User: The target is a cadherin domain of human Cadherin-23: HFFDTYLLISEDTPVGSSVTQLLAQDMDNDPLVFGVSGEEASRFFAVEPDTGVVWLRQPLDRETKSEFTVEFSVSDHQGVITRKVNIQVGDVNDNAPTF
The starting antibody Fv, numbered sequentially along its heavy (HC) and light (LC) chains, is: VH: QVQLVQSGAEVKKPGASVKVSCKASGYTFTDSTLNWMRQAPGQGLEWMGWIIPYADFAKYADKFQGRVTFTLDTSISTAYMELSRLRSDDTAVYYCARILRGTRNALGYWGQGTLVTVSS VL: DVVMTQSPLSLPVTLGQPASISCRSSQSIDPNQPLNLLHWYLQKPGQSPQLLIYKISNRFSGVPDRFSGSGSGTDFTLKISRVEAEDVGVYYCMQIDVYSATFGQGTKLEIK

Folding the sequences together gives this model.
């Protein structure tokens, strides 16, 4: 279970910034391994396998690509759960969406 | 069993570069982050940065930004740390270490260390 | 960057007596935050560092129960209830977060 299926990131976010953290609970308290799949998603995002922190690895350009559908994963020694997250690229330095 | 085996000691002149290897075994190399540290003679431990092997993606401590590069050869489960424009105060034992999975950033497995001596 | 300050830097102890090592951070460390934690390491003479206590108070596998860790906020303590000869070495606390890690200066424990 991931908290958000939607994320807004400013196109001027510096490469090397953390952009979110994947959160998961294991019912058996087994160590968890986080990941990202897909060739395009992997070019832009890296997931630290031990913590779920998501890092930006390439500059964002709203004119070139204004959104990503990214499949993140979490696994333990028994199974893998995946979730698709829509990541939108903003053309101004917006804060995270508010409600 | 998790093992990290590092390359042997090196002696370098100021201005040169050094490349230290760290060969991993006993786990899936791409499943865990590797960290690099150093320890100057008589001094404490200093963190240099980490690398996420599957992504070939690294973060460096500000002090080393621009002089250090972490690289990989995943076919032989080996990480490398290259430090350029060496100075005498870069003389230290360099360590690689892997996170103890499930503990969030505890360095549970350490290489044996590689002494790099920089002298004229 | 977070600064970790250890005291004492040198700790001579009589065998069988207790020892206590303090570690203070320049910024608060919240154990409920998943990426801002404190760990302890021991470096025995001539060896690589080894993990001793992780997440403030959890003993790593094989660490004797005479070792304990505690603390919150900016103040953390490692205690050894009865020092043995094999406990000689340098003890380091380490803070680590998403972006960086910082070690304390080290505390050299010696038998007097």
């Amino acid at each position: 279970h991931f908290f958000d299926t939607y994320l807004l990131i400013s196109e001027d976010t510096p490469v090397g910034s953390s952009v979110t953290q994947l959160l998961a609970q294991d019912m058996d308290n087994d160590p968890l391994v986080f990941g990202v799949s897909g060739e395009e998603a992997s070019r832009f995002f890296a997931v630290e396998p031990d913590t779920g922190v998501v890092w930006l690895r390439q500059p964002l350009d709203r004119e070139t690509k204004s959104e990503f559908t990214v499949e993140f994963s979490v696994s333990d020694h028994q199974g893998v759960i995946t979730r698709k997250v829509n990541i939108q690229v903003g053309d101004v330095n917006d804060n995270a969406p508010t409600f | 069993q998790v093992q990290l085996v590092q390359s042997g000691a090196e002696v370098k002149k100021p201005g040169a570069s050094v490349k230290v290897s760290c060969k991993a075994s006993g786990y899936t190399f791409t499943d865990s982050t590797l960290n690099w540290m150093r320890q100057a003679p008589g001094q404490g431990l200093e963190w240099m940065g980490w690398i996420i092997p599957y992504a070939d993606f690294a973060k460096y401590a500000d002090k080393f930004q621009g002089r250090v590069t972490f690289t990989l050869d995943t076919s032989i489960s080996t990480a490398y740390m290259e430090l350029s424009r060496l100075r005498s105060d870069d003389t230290a034992v360099y360590y690689c270490a892997r996170i103890l999975r499930g503990t969030r950033n505890a360095l549970g497995y350490w290489g044996q260390g590689t002494l790099v001596t920089v002298s004229s | 960057d977070v600064v970790m300050t250890q005291s004492p830097l040198s700790l001579p102890v009589t065998l069988g007596q207790p020892a206590s090592i303090s570690c203070r951070s320049s910024q608060s460390i919240d154990p409920n935050q998943p990426l801002n934690l404190l760990h302890w390491y021991l470096q025995k003479p001539g060896q690589s560092p080894q993990l001793l206590i992780y997440k403030i108070s959890n003993r790593f596998s094989g660490v004797p129960d005479r070792f304990s860790g505690s603390g919150s906020g900016t103040d953390f303590t490692l205690k050894i209830s009865r020092v043995e000869a094999e406990d000689v070495g340098v003890y380091y606390c380490m803070q680590i977060d998403v972006y960086s890690a910082t070690f304390g200066q080290g505390t050299k424990l010696e038998i007097k």

Reply: All structures and outcomes here are computed from predictions of the binding interface, not measured.

User: The first round pairs HC I99L with HC N105L, both in CDR-H3. What is the expected affinity change?

Reply: A large predicted increase. HC L99 only grazes target D50, which the isoleucine rests against, while HC L105 settles against target T51, which the asparagine hardly reaches. LC Y99 gains a hydrogen bond to the target S18 backbone, and HC D31 replaces HC R101 against target V33. Neither swap can be credited alone, and both enter the parent sequence.

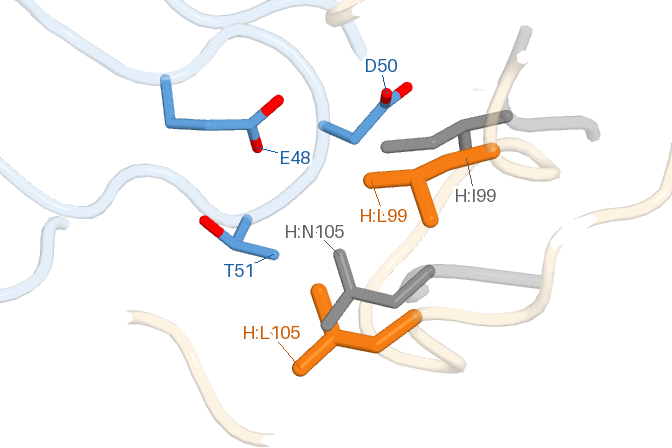
HC I99L and N105L, with old side chains gray, new ones orange, and target E48, D50 and T51 blue. These views use one predicted model apiece and draw its polar contacts as dashes; the description keeps to bonds found in a majority of the models.

User: Would you expect HC T103A, in the same loop, to destabilise the complex?

Reply: No, the complex is likely stabilised. Alanine keeps threonine's contact with target T51 and adds a backbone hydrogen bond to target D50, although HC L105 eases off T51. The smaller side chain may let the backbone approach the carboxylate. The swap is kept.

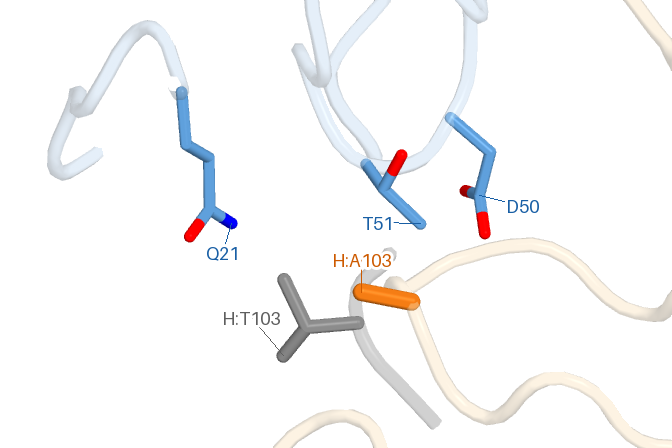
HC T103A beside target Q21, D50 and T51.

User: For HC F57Q, in CDR-H2, which way does binding move, if at all?

Reply: Sharply downward, in the prediction. The phenylalanine lies against target A46, W55 and R57, whereas the glutamine variant cannot be placed reliably. A flexible amide probably cannot replace a ring on that patch. HC F57 stays.

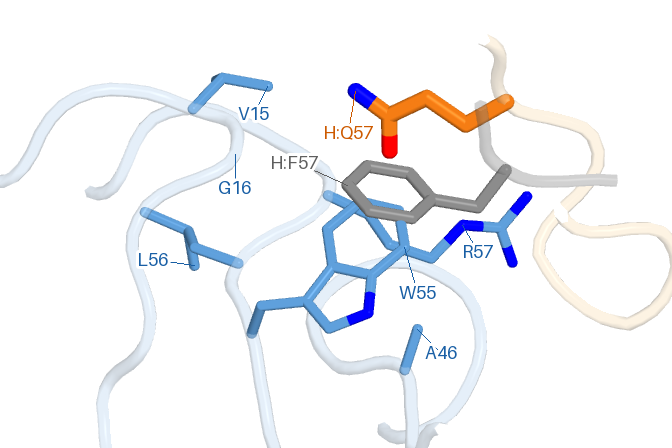
HC F57Q near target A46, W55 and R57.

User: Does HC Y54S, also in CDR-H2, retain less affinity than the parent sequence?

Reply: No, it is predicted to hold more. Tyrosine contacts target V36 and V47 and hydrogen-bonds to the V47 backbone, while serine just brushes V47 and P49. However, hydrogen bonds appear from HC D31 to target H77 and from the HC D56 backbone to target R57. Removing bulk may help the loops settle. Serine is carried forward.

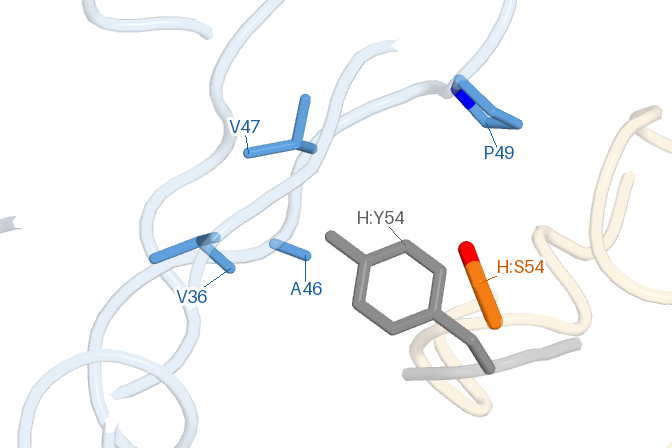
HC Y54S with target V36, V47 and P49.

User: I need a binder at least as good as the parent sequence. Does HC D56Y clear that bar?

Reply: Yes, it is expected to roughly match it. The backbone hydrogen bond from this CDR-H2 position to target R57 fades to a slight touch, and HC D31 loses its bond to target H77, so neither seems essential. With no gain, the parent sequence stands.

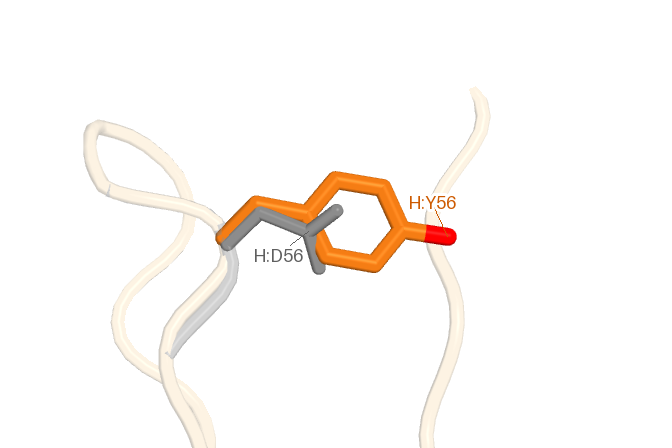
HC D56Y, with no target residue close enough to draw.

User: Do HC F57W and HC L105T together make this a weaker binder?

Reply: Yes, much weaker, as modelled. Tryptophan keeps phenylalanine's partners and adds target G16, while threonine, like leucine, only skims target T51. Contacts shift elsewhere, with HC T33 gaining a backbone hydrogen bond to target D50 and HC G102 losing one. The larger ring may displace the loops, but the swaps' effects cannot be separated. Both are dropped.

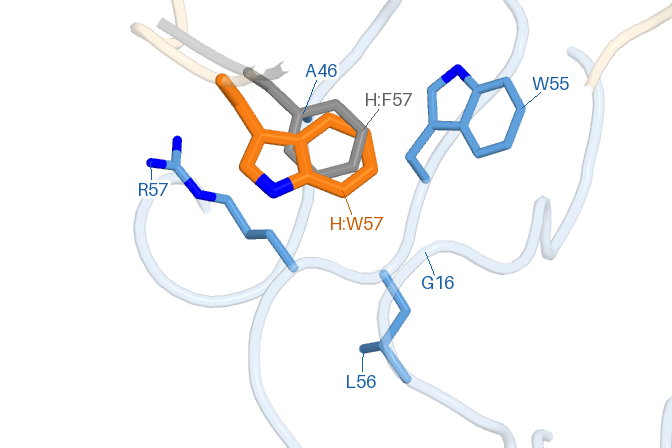
HC F57W among target G16, A46, W55 and R57.

User: What affinity change is expected from HC A106D, in CDR-H3?

Reply: A predicted decrease. Alanine has no consistent target contact, and aspartate reaches target P31. But HC R101 loses that proline, and HC T33 trades its hydrogen bond to target E48 for bonding to D50. An added negative charge may also suit this acidic region poorly. Alanine stays.

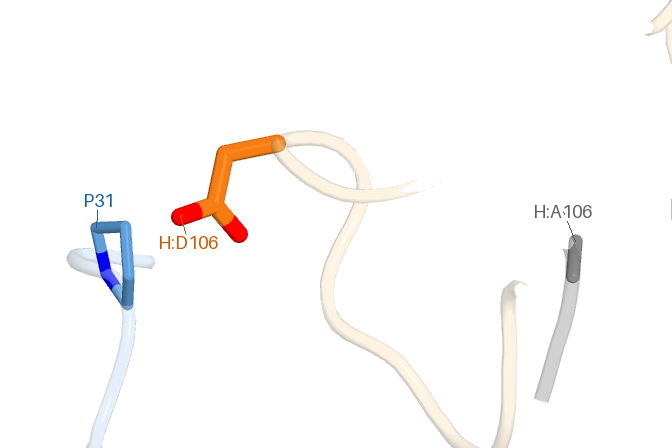
HC A106D near target P31, with the old binder laid onto the new pose.

User: Would HC I52L, in CDR-H2, destabilise the complex?

Reply: Yes, the predicted destabilisation is large. Leucine keeps isoleucine's contact with target E48 and adds P49, while the bonds from HC D31 to target H77 and HC D56 to target R57 disappear. Those losses are tolerated with HC D56Y, so the contacts do not explain the drop. Branching may matter, and isoleucine remains.

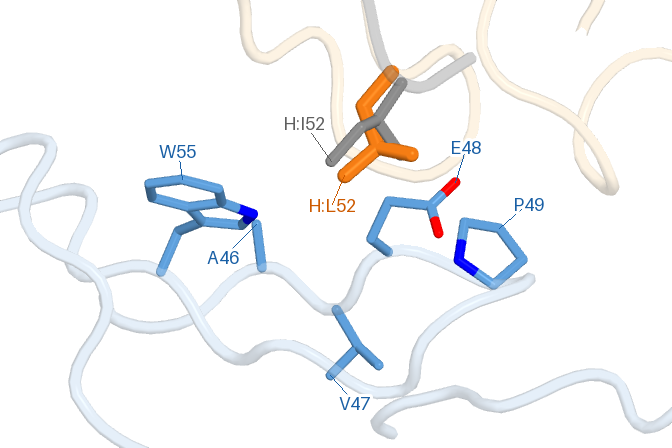
HC I52L beside target E48, P49 and W55.

User: In which direction, if any, does HC R101Q in CDR-H3 shift binding?

Reply: No real shift is predicted. Glutamine lies against target P31 as arginine does, and only the bond from HC D31 to target H77 goes. The proline contact apparently needs no positive charge. The parent sequence is unchanged.

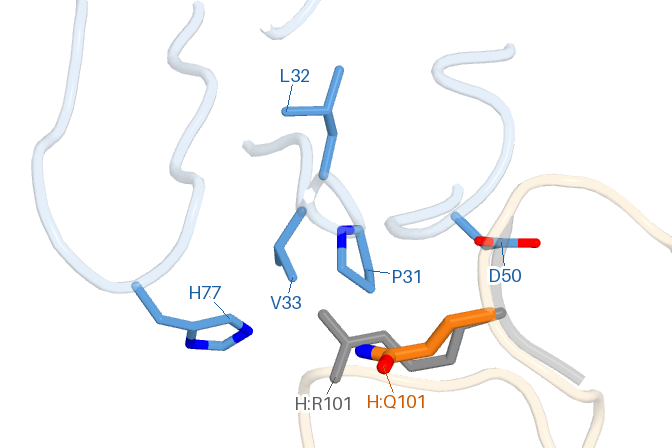
HC R101Q near target P31, V33 and D50.

User: Does HC F57L with HC L100Y retain less affinity than the parent sequence?

Reply: Yes, far less is predicted. HC L57 holds target W55 but loses A46 and R57. In CDR-H3, HC Y100 gives up leucine's faint touch on target D50, and HC G102 loses its backbone bond there, though HC S32 gains a hydrogen bond to D50. Either swap could be responsible, and neither is kept.

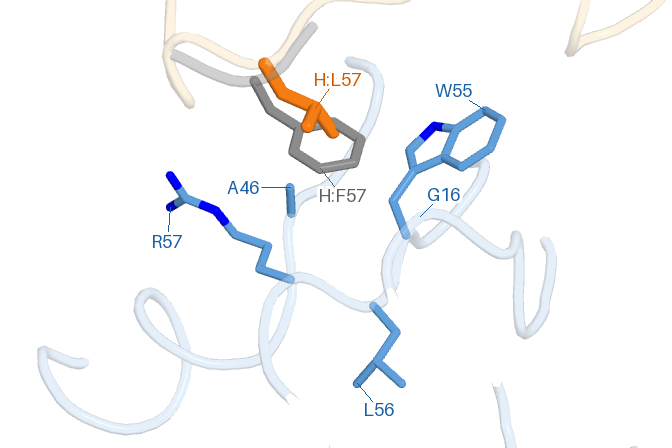
HC F57L facing target A46, W55 and R57.

User: This round combines HC T33D, in CDR-H1, with HC F57Y. Is it at least as good as the parent sequence?

Reply: No, it is predicted to fall far short. The parent's HC T33 hydrogen-bonds to target E48 and HC F57 covers the target W55 patch, but the variant has no trustworthy placement. Aspartate might repel E48, or tyrosine's hydroxyl might fit poorly. Both are discarded.

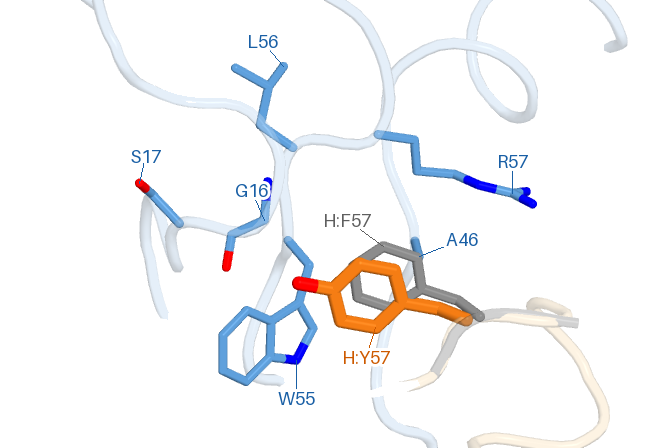
HC F57Y near target A46, W55 and R57, with the variant laid onto the earlier design's pose.

User: Does HC T33H together with HC R101I weaken binding?

Reply: Yes, predicted binding is much weaker. The modelled pose is too uncertain to show what becomes of threonine's bond to target E48 or arginine's contact with target P31. Histidine may be too bulky, but this round does not isolate it. The parent sequence stands.

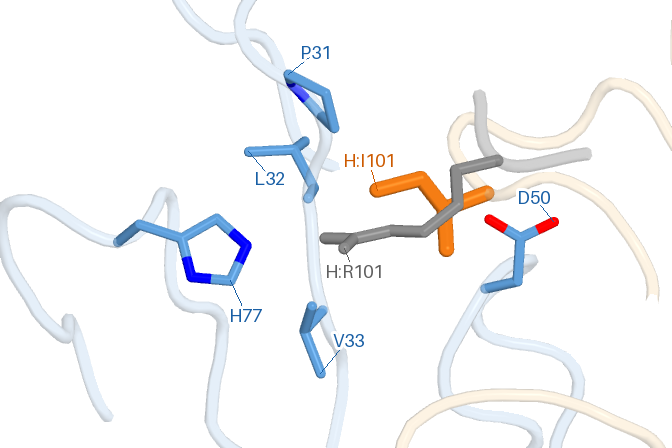
HC R101I with target P31, V33 and D50.

User: What is the expected affinity change for HC T33N?

Reply: A computed decrease. Threonine's hydrogen bond to target E48 gives way to a marginal contact. Asparagine can donate hydrogen bonds too, but its amide probably sits less well than the hydroxyl. Threonine is retained.

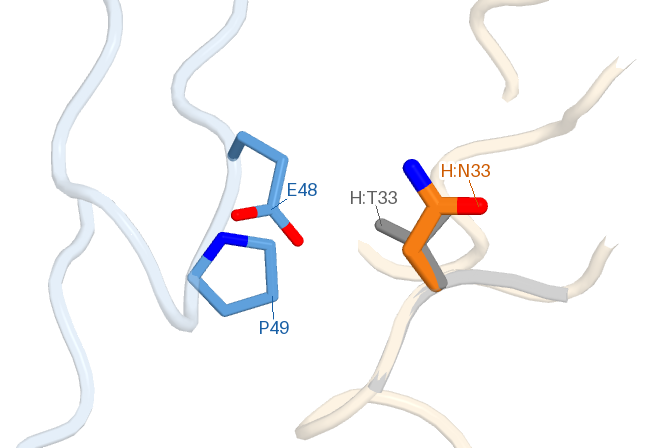
HC T33N beside target E48 and P49.

User: Would you expect HC I52V to destabilise the complex?

Reply: Yes, the complex is likely destabilised. Valine still meets target E48, and HC D31 loses its bond to target H77. Valine keeps isoleucine's branching but lacks a carbon, so it may fill the space less fully while disturbing it less than leucine. The swap is dropped.

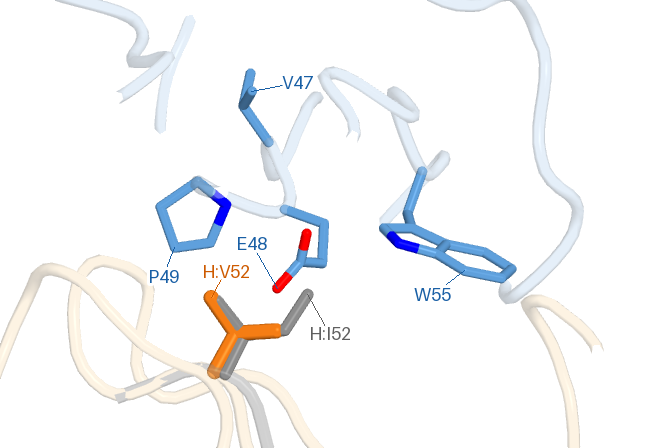
HC I52V near target V47, E48 and W55.

User: Does binding move up or down with HC T33S?

Reply: Neither, by the prediction. Serine preserves the hydrogen bond to target E48, suggesting that a small hydroxyl side chain is what counts. HC D31 again loses target H77 without evident cost. The parent sequence keeps threonine.

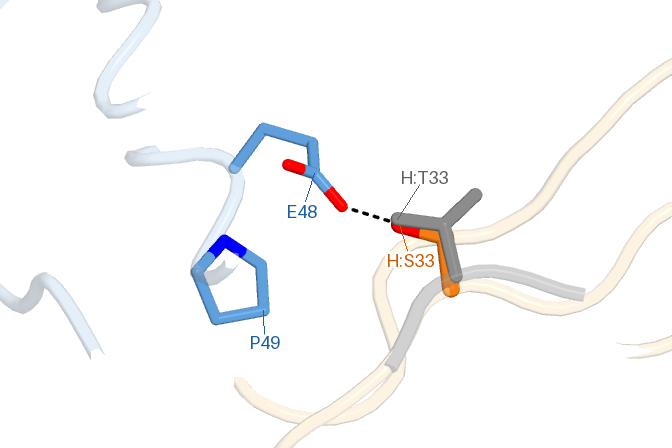
HC T33S next to target E48 and P49.

User: Does HC R101K retain less affinity than the parent sequence?

Reply: No, predicted affinity is about the same. Lysine takes over arginine's contact with target P31, plausibly through a similar stretch of methylene groups. Arginine stays.

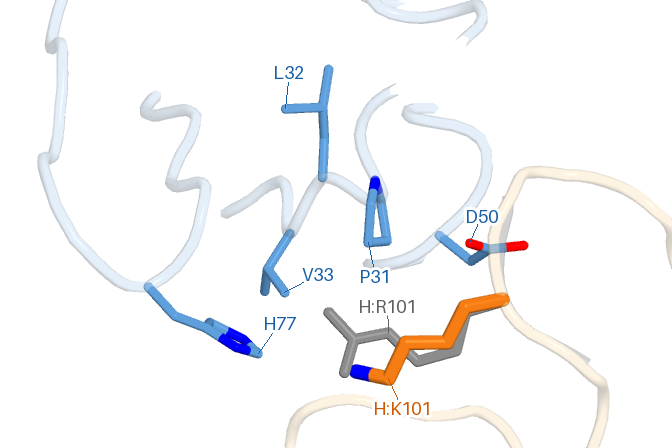
HC R101K alongside target P31, V33 and D50.

User: Which design ranks highest, and what does this target want from a binder?

Reply: The design carrying HC Y54S, I99L, T103A and N105L ranks highest, with predicted binding far above the start: VH: QVQLVQSGAEVKKPGASVKVSCKASGYTFTDSTLNWMRQAPGQGLEWMGWIIPSADFAKYADKFQGRVTFTLDTSISTAYMELSRLRSDDTAVYYCARLLRGARLALGYWGQGTLVTVSS VL: DVVMTQSPLSLPVTLGQPASISCRSSQSIDPNQPLNLLHWYLQKPGQSPQLLIYKISNRFSGVPDRFSGSGSGTDFTLKISRVEAEDVGVYYCMQIDVYSATFGQGTKLEIK

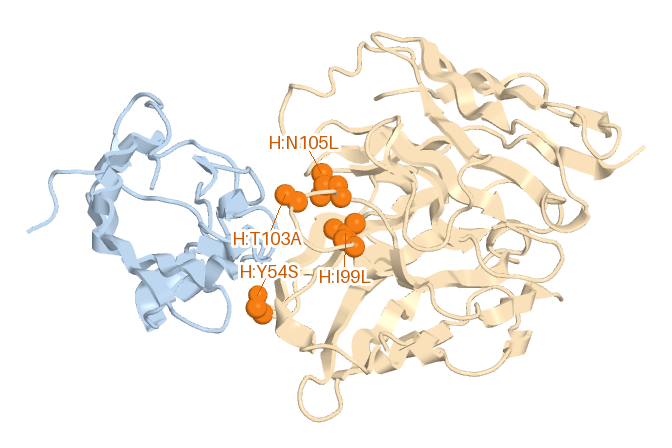
The whole final complex, with the target pale blue, the binder pale orange and side chains changed from the start as orange spheres.

The predictions favor phenylalanine at HC 57, against target A46, W55 and R57. HC W50, LC V98 and LC Y99 also surround target W55, though none is varied here. At target E48, they favor isoleucine at HC 52 and a small hydroxyl donor, threonine or serine, at HC 33.

Target D50 is held by the backbone of HC G102 and A103, with alanine preferred to threonine at HC 103. Serine outranks tyrosine at HC 54, and the leucines at HC 99 and 105 help as a pair. Against target P31, HC 101 accepts arginine, lysine or glutamine.

The predictions argue against glutamine at HC 57, leucine or valine at HC 52, asparagine at HC 33 and aspartate at HC 106. Other replacements at HC 57, and aspartate or histidine at HC 33, also fare badly, but are seen only in paired swaps, so their individual costs are uncertain.